Side-chain changes in a minibinder against a molybdopterin synthase subunit

The starting design is a 64-residue minibinder that lays two helices and their connecting loop across the molybdopterin synthase sulfur carrier subunit from Burkholderiales. All structures and outcomes here reflect a computational view of the interface, not laboratory measurements.

Target sequence: MSGATIKVLYFARVAELVGKRTEDWPLAETVTGAQLLAALAARYPQLEPAERLKLAVNQTHVKVGASVRPGDEVAVFEPVTGG

Starting binder sequence: MESIEEIIDRLEEEFLEEIEKTEAESEKSQRVTKIFWRLMEKLGKGPYYDDEVESLIEEFMELI

Predicted starting complex, target first:
């Protein structure tokens, strides 16, 4: 596998909290979405609790039990807070 | 008189509201997410607004 990373995109308020819209994230082996979200919240504590975060993998909104593999593109976002 | 930033904020709000109504991995969720993802990639590279962005916004608004 050339490049053991994923491309992470941060949507809406998650981008504001992280301070960037995208980054390359090291990932050498398949994890679940839940595992990835927990790792992101460990890196960016302002995203806690990770359980409220949602993700899309390769342009598909998925449940947190879905697999994330090296080379994937992953978007992270949160539910609407004002409504 | 809506700024690019205001347009992005509105699109983000509409996306999050629609995704909350739709089941993950459903056909509609996939289409909404795919178009929104393309919009964010284009708008995130620069604030410029072109015909492709306009078409994507129109397609998005018709879908939700």
């Amino acid at each position: 596998m050339s490049g053991a990373t994923i491309k992470v995109l941060y949507f809406a308020r998650v981008a504001e909290l992280v301070g960037k819209r995208t980054e390359d994230w090291p990932l050498a082996e398949t994890v679940t979405g839940a595992q990835l979200l927990a790792a992101l919240a460990a890196r960016y504590p302002q995203l806690e609790p990770a359980e409220r975060l949602k993700l899309a993998v390769n342009q598909t909104h998925v449940k947190v039990g879905a697999s994330v593999r090296p080379g994937d593109e992953v978007a992270v976002f949160e539910p609407v807070t004002g409504g | 008189m809506e700024s690019i930033e205001e347009i992005i904020d509105r699109l983000e709000e509409e996306f999050l509201e629609e995704i909350e109504k739709t089941e993950a991995e459903s056909e509609k969720s996939q289409r909404v997410t795919k178009i929104f993802w393309r919009l964010m990639e284009k708008l995130g590279k620069g604030p410029y607004y072109d015909d492709e962005v306009e078409s994507l916004i129109e397609e998005f608004m018709e879908l939700i």

On the binder's first helix, Glu12 hydrogen-bonds to the backbone of target Ala12, while Phe15 and Leu16 meet target Phe77. The loop runs past target His61 and Val62. On the second helix, Trp37 spreads over a patch including target Leu9, Phe11 and Ala75. Below, target residues are labelled as such, and all others belong to the binder.

The first candidate combines Leu16Val, Glu17Leu and Thr33Phe, and is predicted to weaken binding. Originally, Leu16 touches target Phe77 and Val80, and Thr33 touches target Gln59. The candidate cannot be placed reliably, so its contacts offer no explanation. The starting sequence remains the working design.

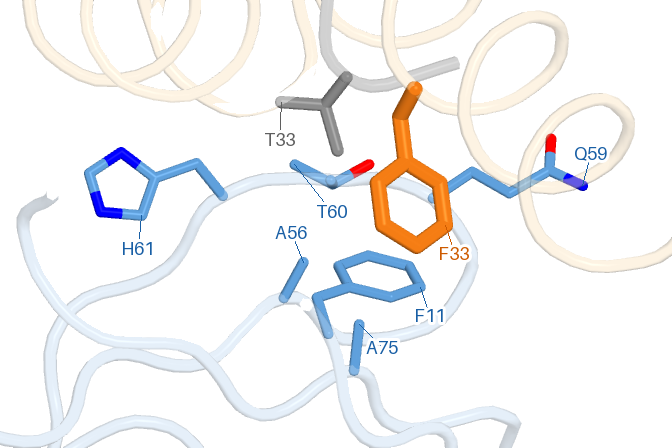
Thr33Phe near target Gln59, Thr60 and His61, with the old side chain gray, the new one orange and target residues blue. Dashes in these pictures mark polar contacts in a single prediction; the description keeps to bonds found in a majority of the models.

With Glu12Asp, Leu16Tyr and Glu25Tyr, predicted affinity falls. Both tyrosines reach additional target residues, but the shorter Asp12 loses the hydrogen bond to target Ala12, and positions 25 and 29 lose theirs to target His61. The added packing apparently does not compensate.

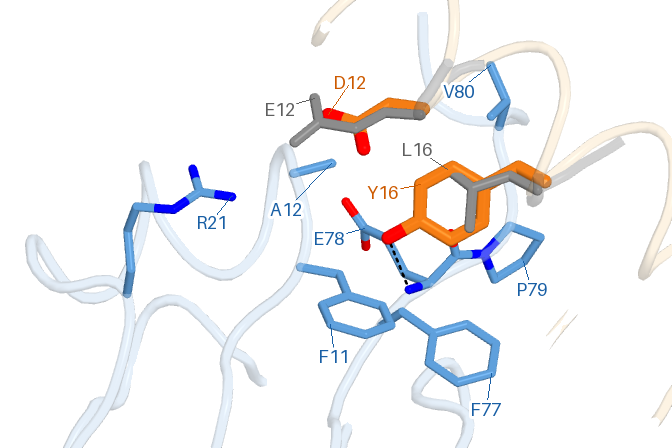
Leu16Tyr and Glu12Asp beside target Ala12, Phe77 and Glu78.

Gln30Asn with Gly46Asp is predicted to be advantageous. Asn30 keeps glutamine's contact with target Thr60 and adds a hydrogen bond to the backbone of target His61. Position 46 has no lasting contact, so the shorter amide is the likelier contributor. Both changes enter the working design.

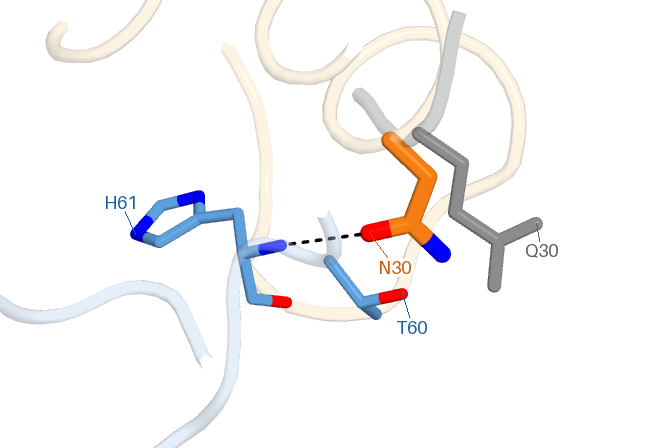
Gln30Asn beside target Thr60 and His61.

Predicted affinity rises with Ala24Pro and Gly44Ile. Proline extends the loop's contact from target His61 and Val62 to target Lys63, and may stiffen the turn. Ile44 rests against target Arg21, which glycine only grazes and whose long stem offers nonpolar surface. Both are kept.

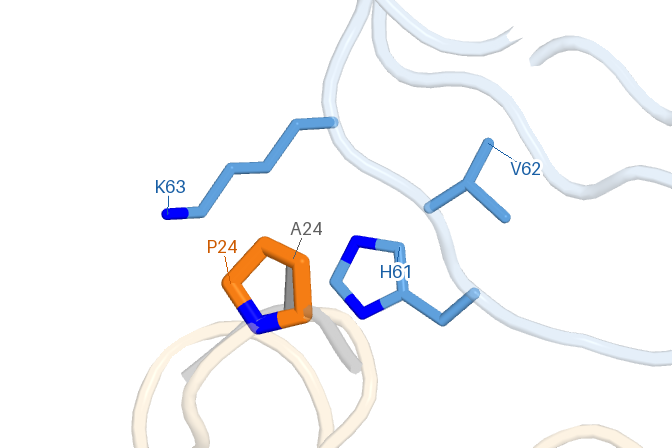
Ala24Pro beside target His61, Val62 and Lys63.

Together, Glu20Gly, Trp37Ile and Glu41Lys are predicted to strengthen binding. Glu41 pairs with target Lys7 but lies near the like-charged target Glu73; Lys41 instead forms a salt bridge with that glutamate and touches target Leu9. Ile37 covers less than tryptophan, meeting target Phe11 and Gln59. Gly20 gives up a hydrogen bond to target Val80, while the Leu16 backbone gains one. Better charge matching plausibly contributes, and all three changes carry forward.

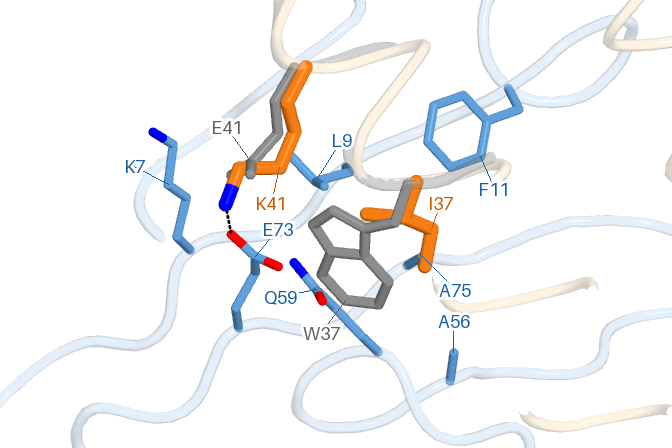
Trp37Ile and Glu41Lys near target Leu9, Phe11 and Glu73.

A candidate bearing Ile8Arg, Glu23Leu and Ser29Leu is predicted to be very damaging. Arg8 brings positive charge close to target Arg21, and Leu29 cannot make serine's hydrogen bond to target His61. Ile19 and Pro24 also leave that histidine, suggesting disruption at both ends of the interface.

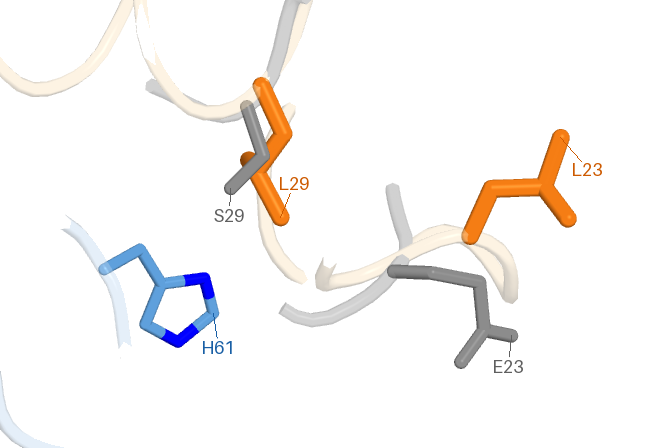
Ser29Leu and Glu23Leu around target His61.

For Ile37Gly with Ile44Asn, predicted affinity is much lower. Glycine removes the side chain lying against target Phe11 and may loosen the helix. Asn44 touches target Thr22 in place of target Arg21, and Lys41 leaves target Leu9. Thinner packing along the second helix is a likely cause.

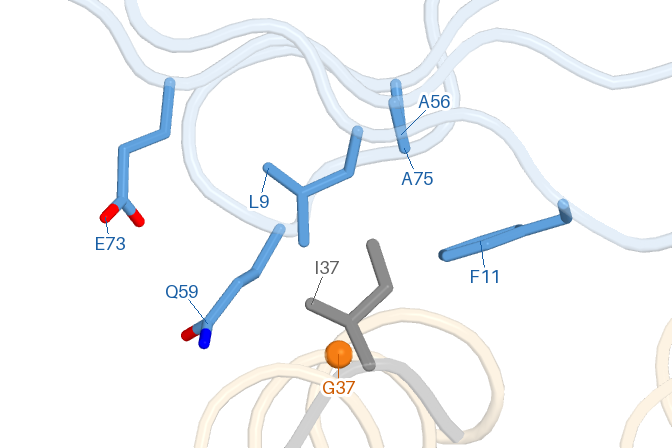
Ile37Gly facing target Phe11, Gln59 and Ala75.

Ile8Leu, Lys34Arg and Ile44Pro are predicted to weaken binding greatly. Arg34 preserves the contact with target Gln59, but positions 8 and 44 no longer reach target Arg21, and Lys41 loses packing against target Leu9 and Glu73. Proline lacks a backbone amide hydrogen and may distort this part of the helix.

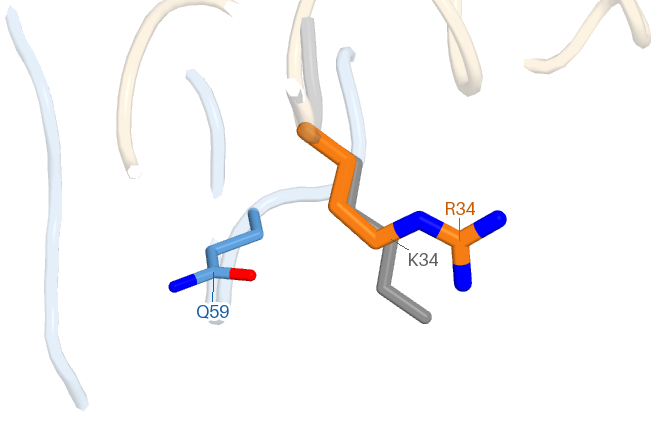
Lys34Arg beside target Gln59.

Pairing Glu12Asn with Glu17Asp lowers predicted affinity. In the working design, Glu12 hydrogen-bonds to target Ala12 and forms a salt bridge with target Arg21. The shorter, neutral asparagine does neither. Asp17 loses only a glancing contact with target Val80, so position 12 probably matters more.

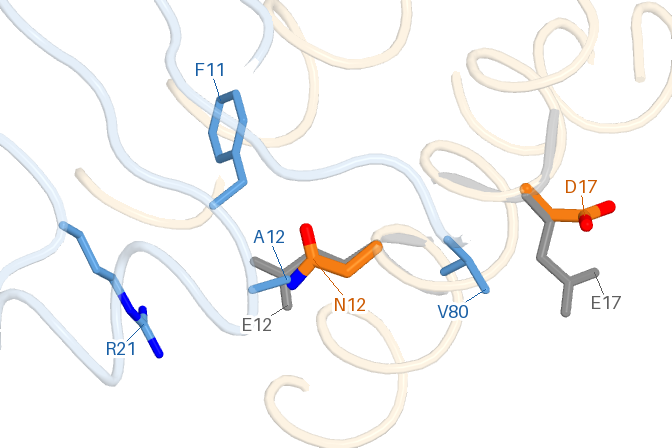
Glu12Asn and Glu17Asp with target Ala12, Arg21 and Val80.

The combination of Ile8Met, Thr33Ser and Tyr48Arg is predicted to be helpful. Flexible Met8 settles against target Arg21, which isoleucine scarcely reaches. Ser33 exchanges threonine's packing for hydrogen bonds to the backbones of target Gln59 and His61. Either could contribute, while Arg48 makes no stable contact. All three join the working design.

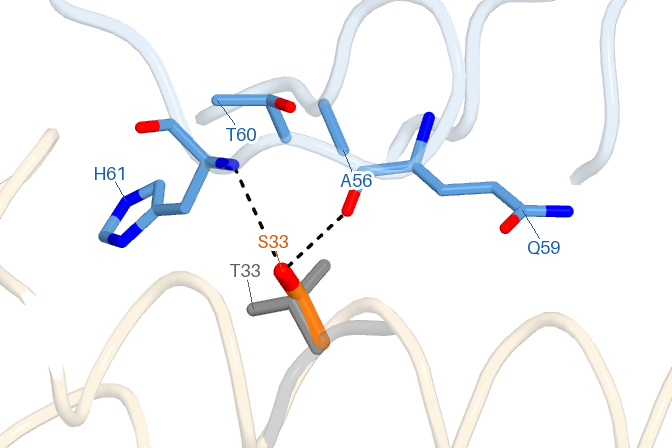
Thr33Ser beside target Gln59, Thr60 and His61.

With Glu12Asn, Asn30Phe and Ile44Met, predicted affinity falls sharply. Each position keeps some packing, but Asn12 loses the polar links to target Ala12 and Arg21, and Phe30 loses the hydrogen bond to target His61. These losses seem to outweigh new contacts between Glu25 and target Val62 and Lys63.

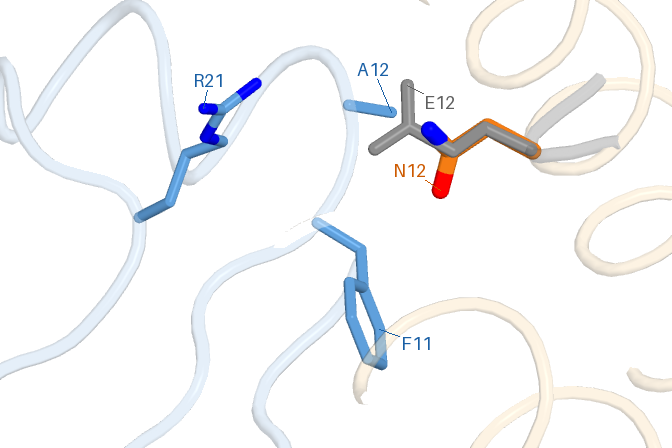
Glu12Asn near target Phe11, Ala12 and Arg21.

Phe15Tyr, Ile19Trp and Glu25Leu are predicted to be very harmful. Tyr15 still meets target Phe77, and Trp19 adds target Lys54 to isoleucine's partners. However, hydrogen bonds disappear between Leu16 and target Val80, and between positions 25 and 30 and target His61. The larger rings may hold the binder away from the target backbone.

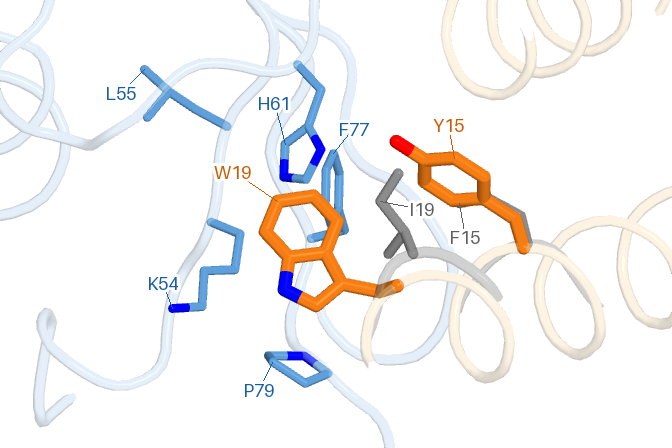
Ile19Trp and Phe15Tyr among target Lys54, His61, Phe77 and Pro79.

Predicted affinity is far lower with Ile19Val and Pro24Ser. In the working design, Ile19 spans target His61, Phe77 and Pro79, and Pro24 lies along target His61 to Lys63. No dependable arrangement emerges for the candidate, so reduced packing and a looser loop remain conjectures.

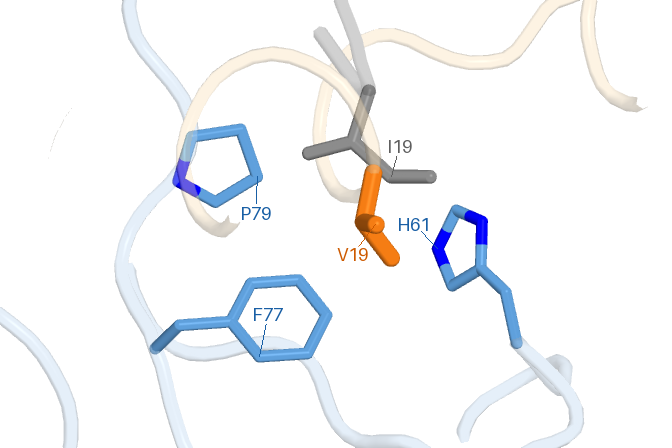
Ile19Val laid onto the earlier design's pose, with target His61, Phe77 and Pro79.

Introducing Glu17Val, Glu25His and Ile37Gln is predicted to be damaging. Val17 gains packing with target Val80, and His25 with target Val62 and Lys63. Yet Gln37 loses isoleucine's contact with target Ala75, and Ser33 loses its bond to target His61. A polar amide may be poorly suited to the largely nonpolar patch under position 37.

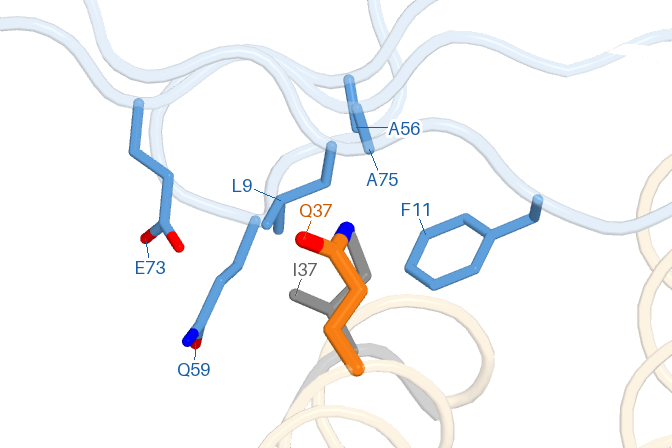
Ile37Gln facing target Leu9, Phe11 and Ala75.

Leu16Asp with Glu17Lys brings a steep fall in predicted affinity. Asp16 retains the backbone hydrogen bond to target Val80, which Lys17 now also rests against, but loses leucine's contacts with target Phe77 and Pro79. Placing a charge beside those nonpolar rings is probably costly.

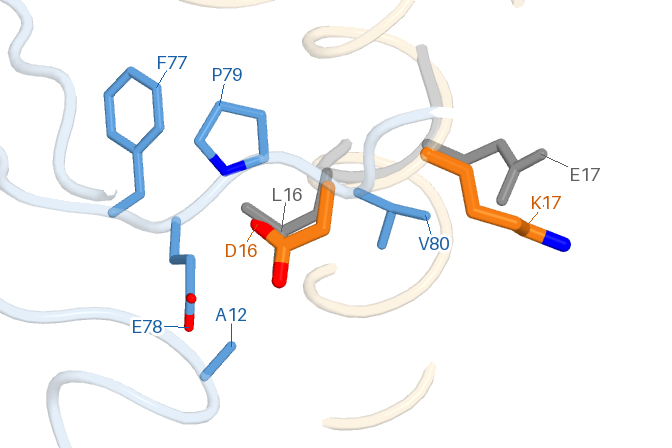
Leu16Asp and Glu17Lys near target Phe77, Pro79 and Val80.

A candidate with Leu16Asn, Glu17Asn and Glu25Gly is predicted to weaken binding. The backbone hydrogen bonds at positions 16 and 25 survive, and Asn16 still touches target Pro79, but it loses target Phe77. This again suggests a preference for a nonpolar side chain at position 16.

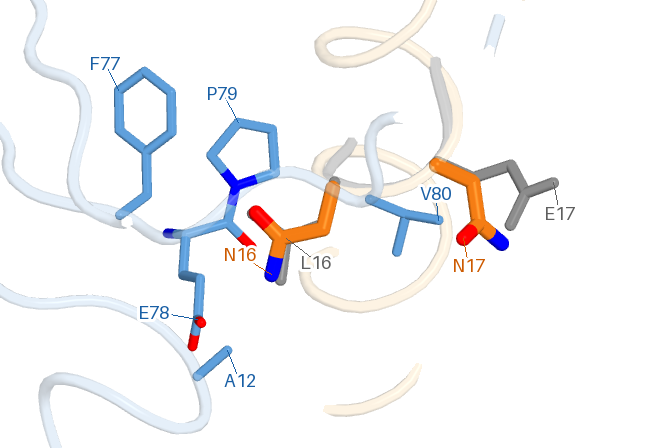
Leu16Asn and Glu17Asn near target Phe77, Pro79 and Val80.

When Glu12Asp, Phe15Val and Ser29Asn are combined, predicted affinity drops markedly. The replaced residues engage separate areas: Glu12 at target Ala12 and Arg21, Phe15 at target Phe77, and Ser29 at target His61. The candidate's placement is too uncertain to show which interactions fail.

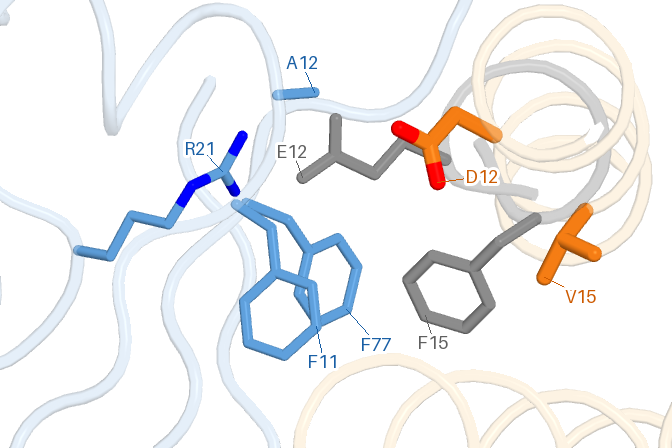
Glu12Asp and Phe15Val with target Ala12, Arg21 and Phe77.

With Met1Ser, Thr22Leu and Glu25Gly, predicted affinity is higher. Position 1 stays off the interface, position 22 still only brushes target His61, and Gly25 keeps the backbone bond to that histidine. Ser33 even loses its hydrogen bonds to the target, so the contacts do not explain the gain. All three changes are retained.

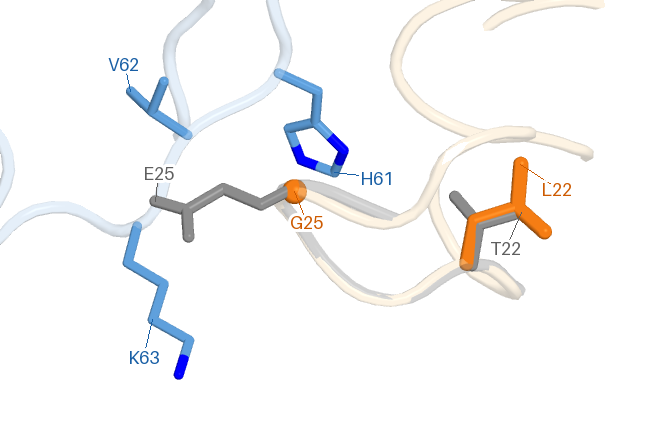
Glu25Gly and Thr22Leu beside target His61, Val62 and Lys63.

Ser29Asp with Ile44Ala is predicted to be harmful. Asp29 adds a hydrogen bond to target His61, which serine now merely rests against, but Gly25 and Asn30 lose their bonds to that residue's backbone. Ala44 falls short of target Arg21. The new bond appears insufficient to offset these losses.

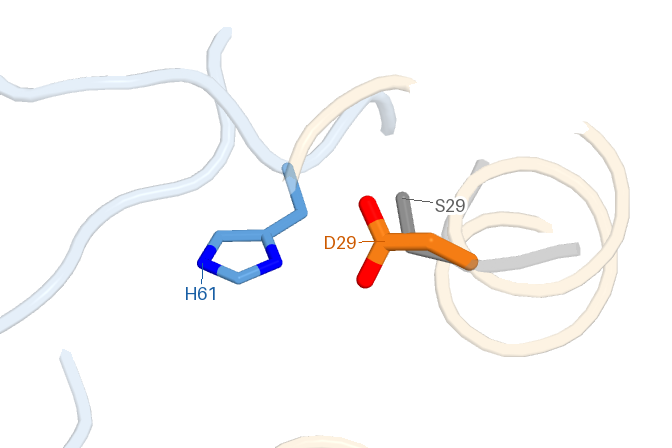
Ser29Asp beside target His61.

The best design overall therefore carries Met1Ser, Ile8Met, Glu20Gly, Thr22Leu, Ala24Pro, Glu25Gly, Gln30Asn, Thr33Ser, Trp37Ile, Glu41Lys, Gly44Ile, Gly46Asp and Tyr48Arg. Its interface is modelled with confidence, and its predicted affinity is far higher than that of the starting design.

Final binder sequence: SESIEEIMDRLEEEFLEEIGKLEPGSEKSNRVSKIFIRLMKKLIKDPRYDDEVESLIEEFMELI

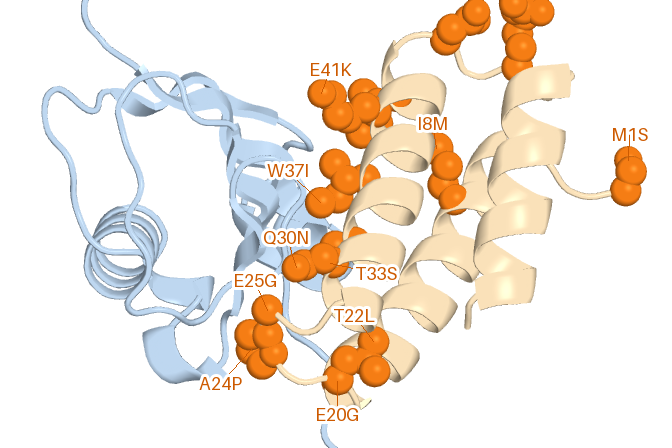
The whole final complex, with the target pale blue, the binder pale orange and side chains that differ from the start as orange spheres.

Because every candidate combines changes, preferences at single positions are inferences. The predictions favor a nonpolar center, with Phe15, Leu16 and Ile19 against target Phe77, and Phe36, Ile37 and Met40 against target Phe11. Around it they favor matched charges: Lys41 opposite target Glu73, and Glu12, long enough to reach both target Arg21 and the backbone of target Ala12. Met8 and Ile44 supply nonpolar packing against the same arginine. Near target His61, they favor proline at 24, a small serine at 29, and hydrogen bonds from Asn30 and the backbone of position 25, where glycine suffices.

The predictions disfavor candidates with polar residues at 16 or 37, a shorter side chain at 12, positive charge beside target Arg21, glycine at 37 or proline at 44. They also disfavor those that shrink or enlarge Ile19, or that gain side-chain packing at the expense of hydrogen bonds to the backbone of target His61.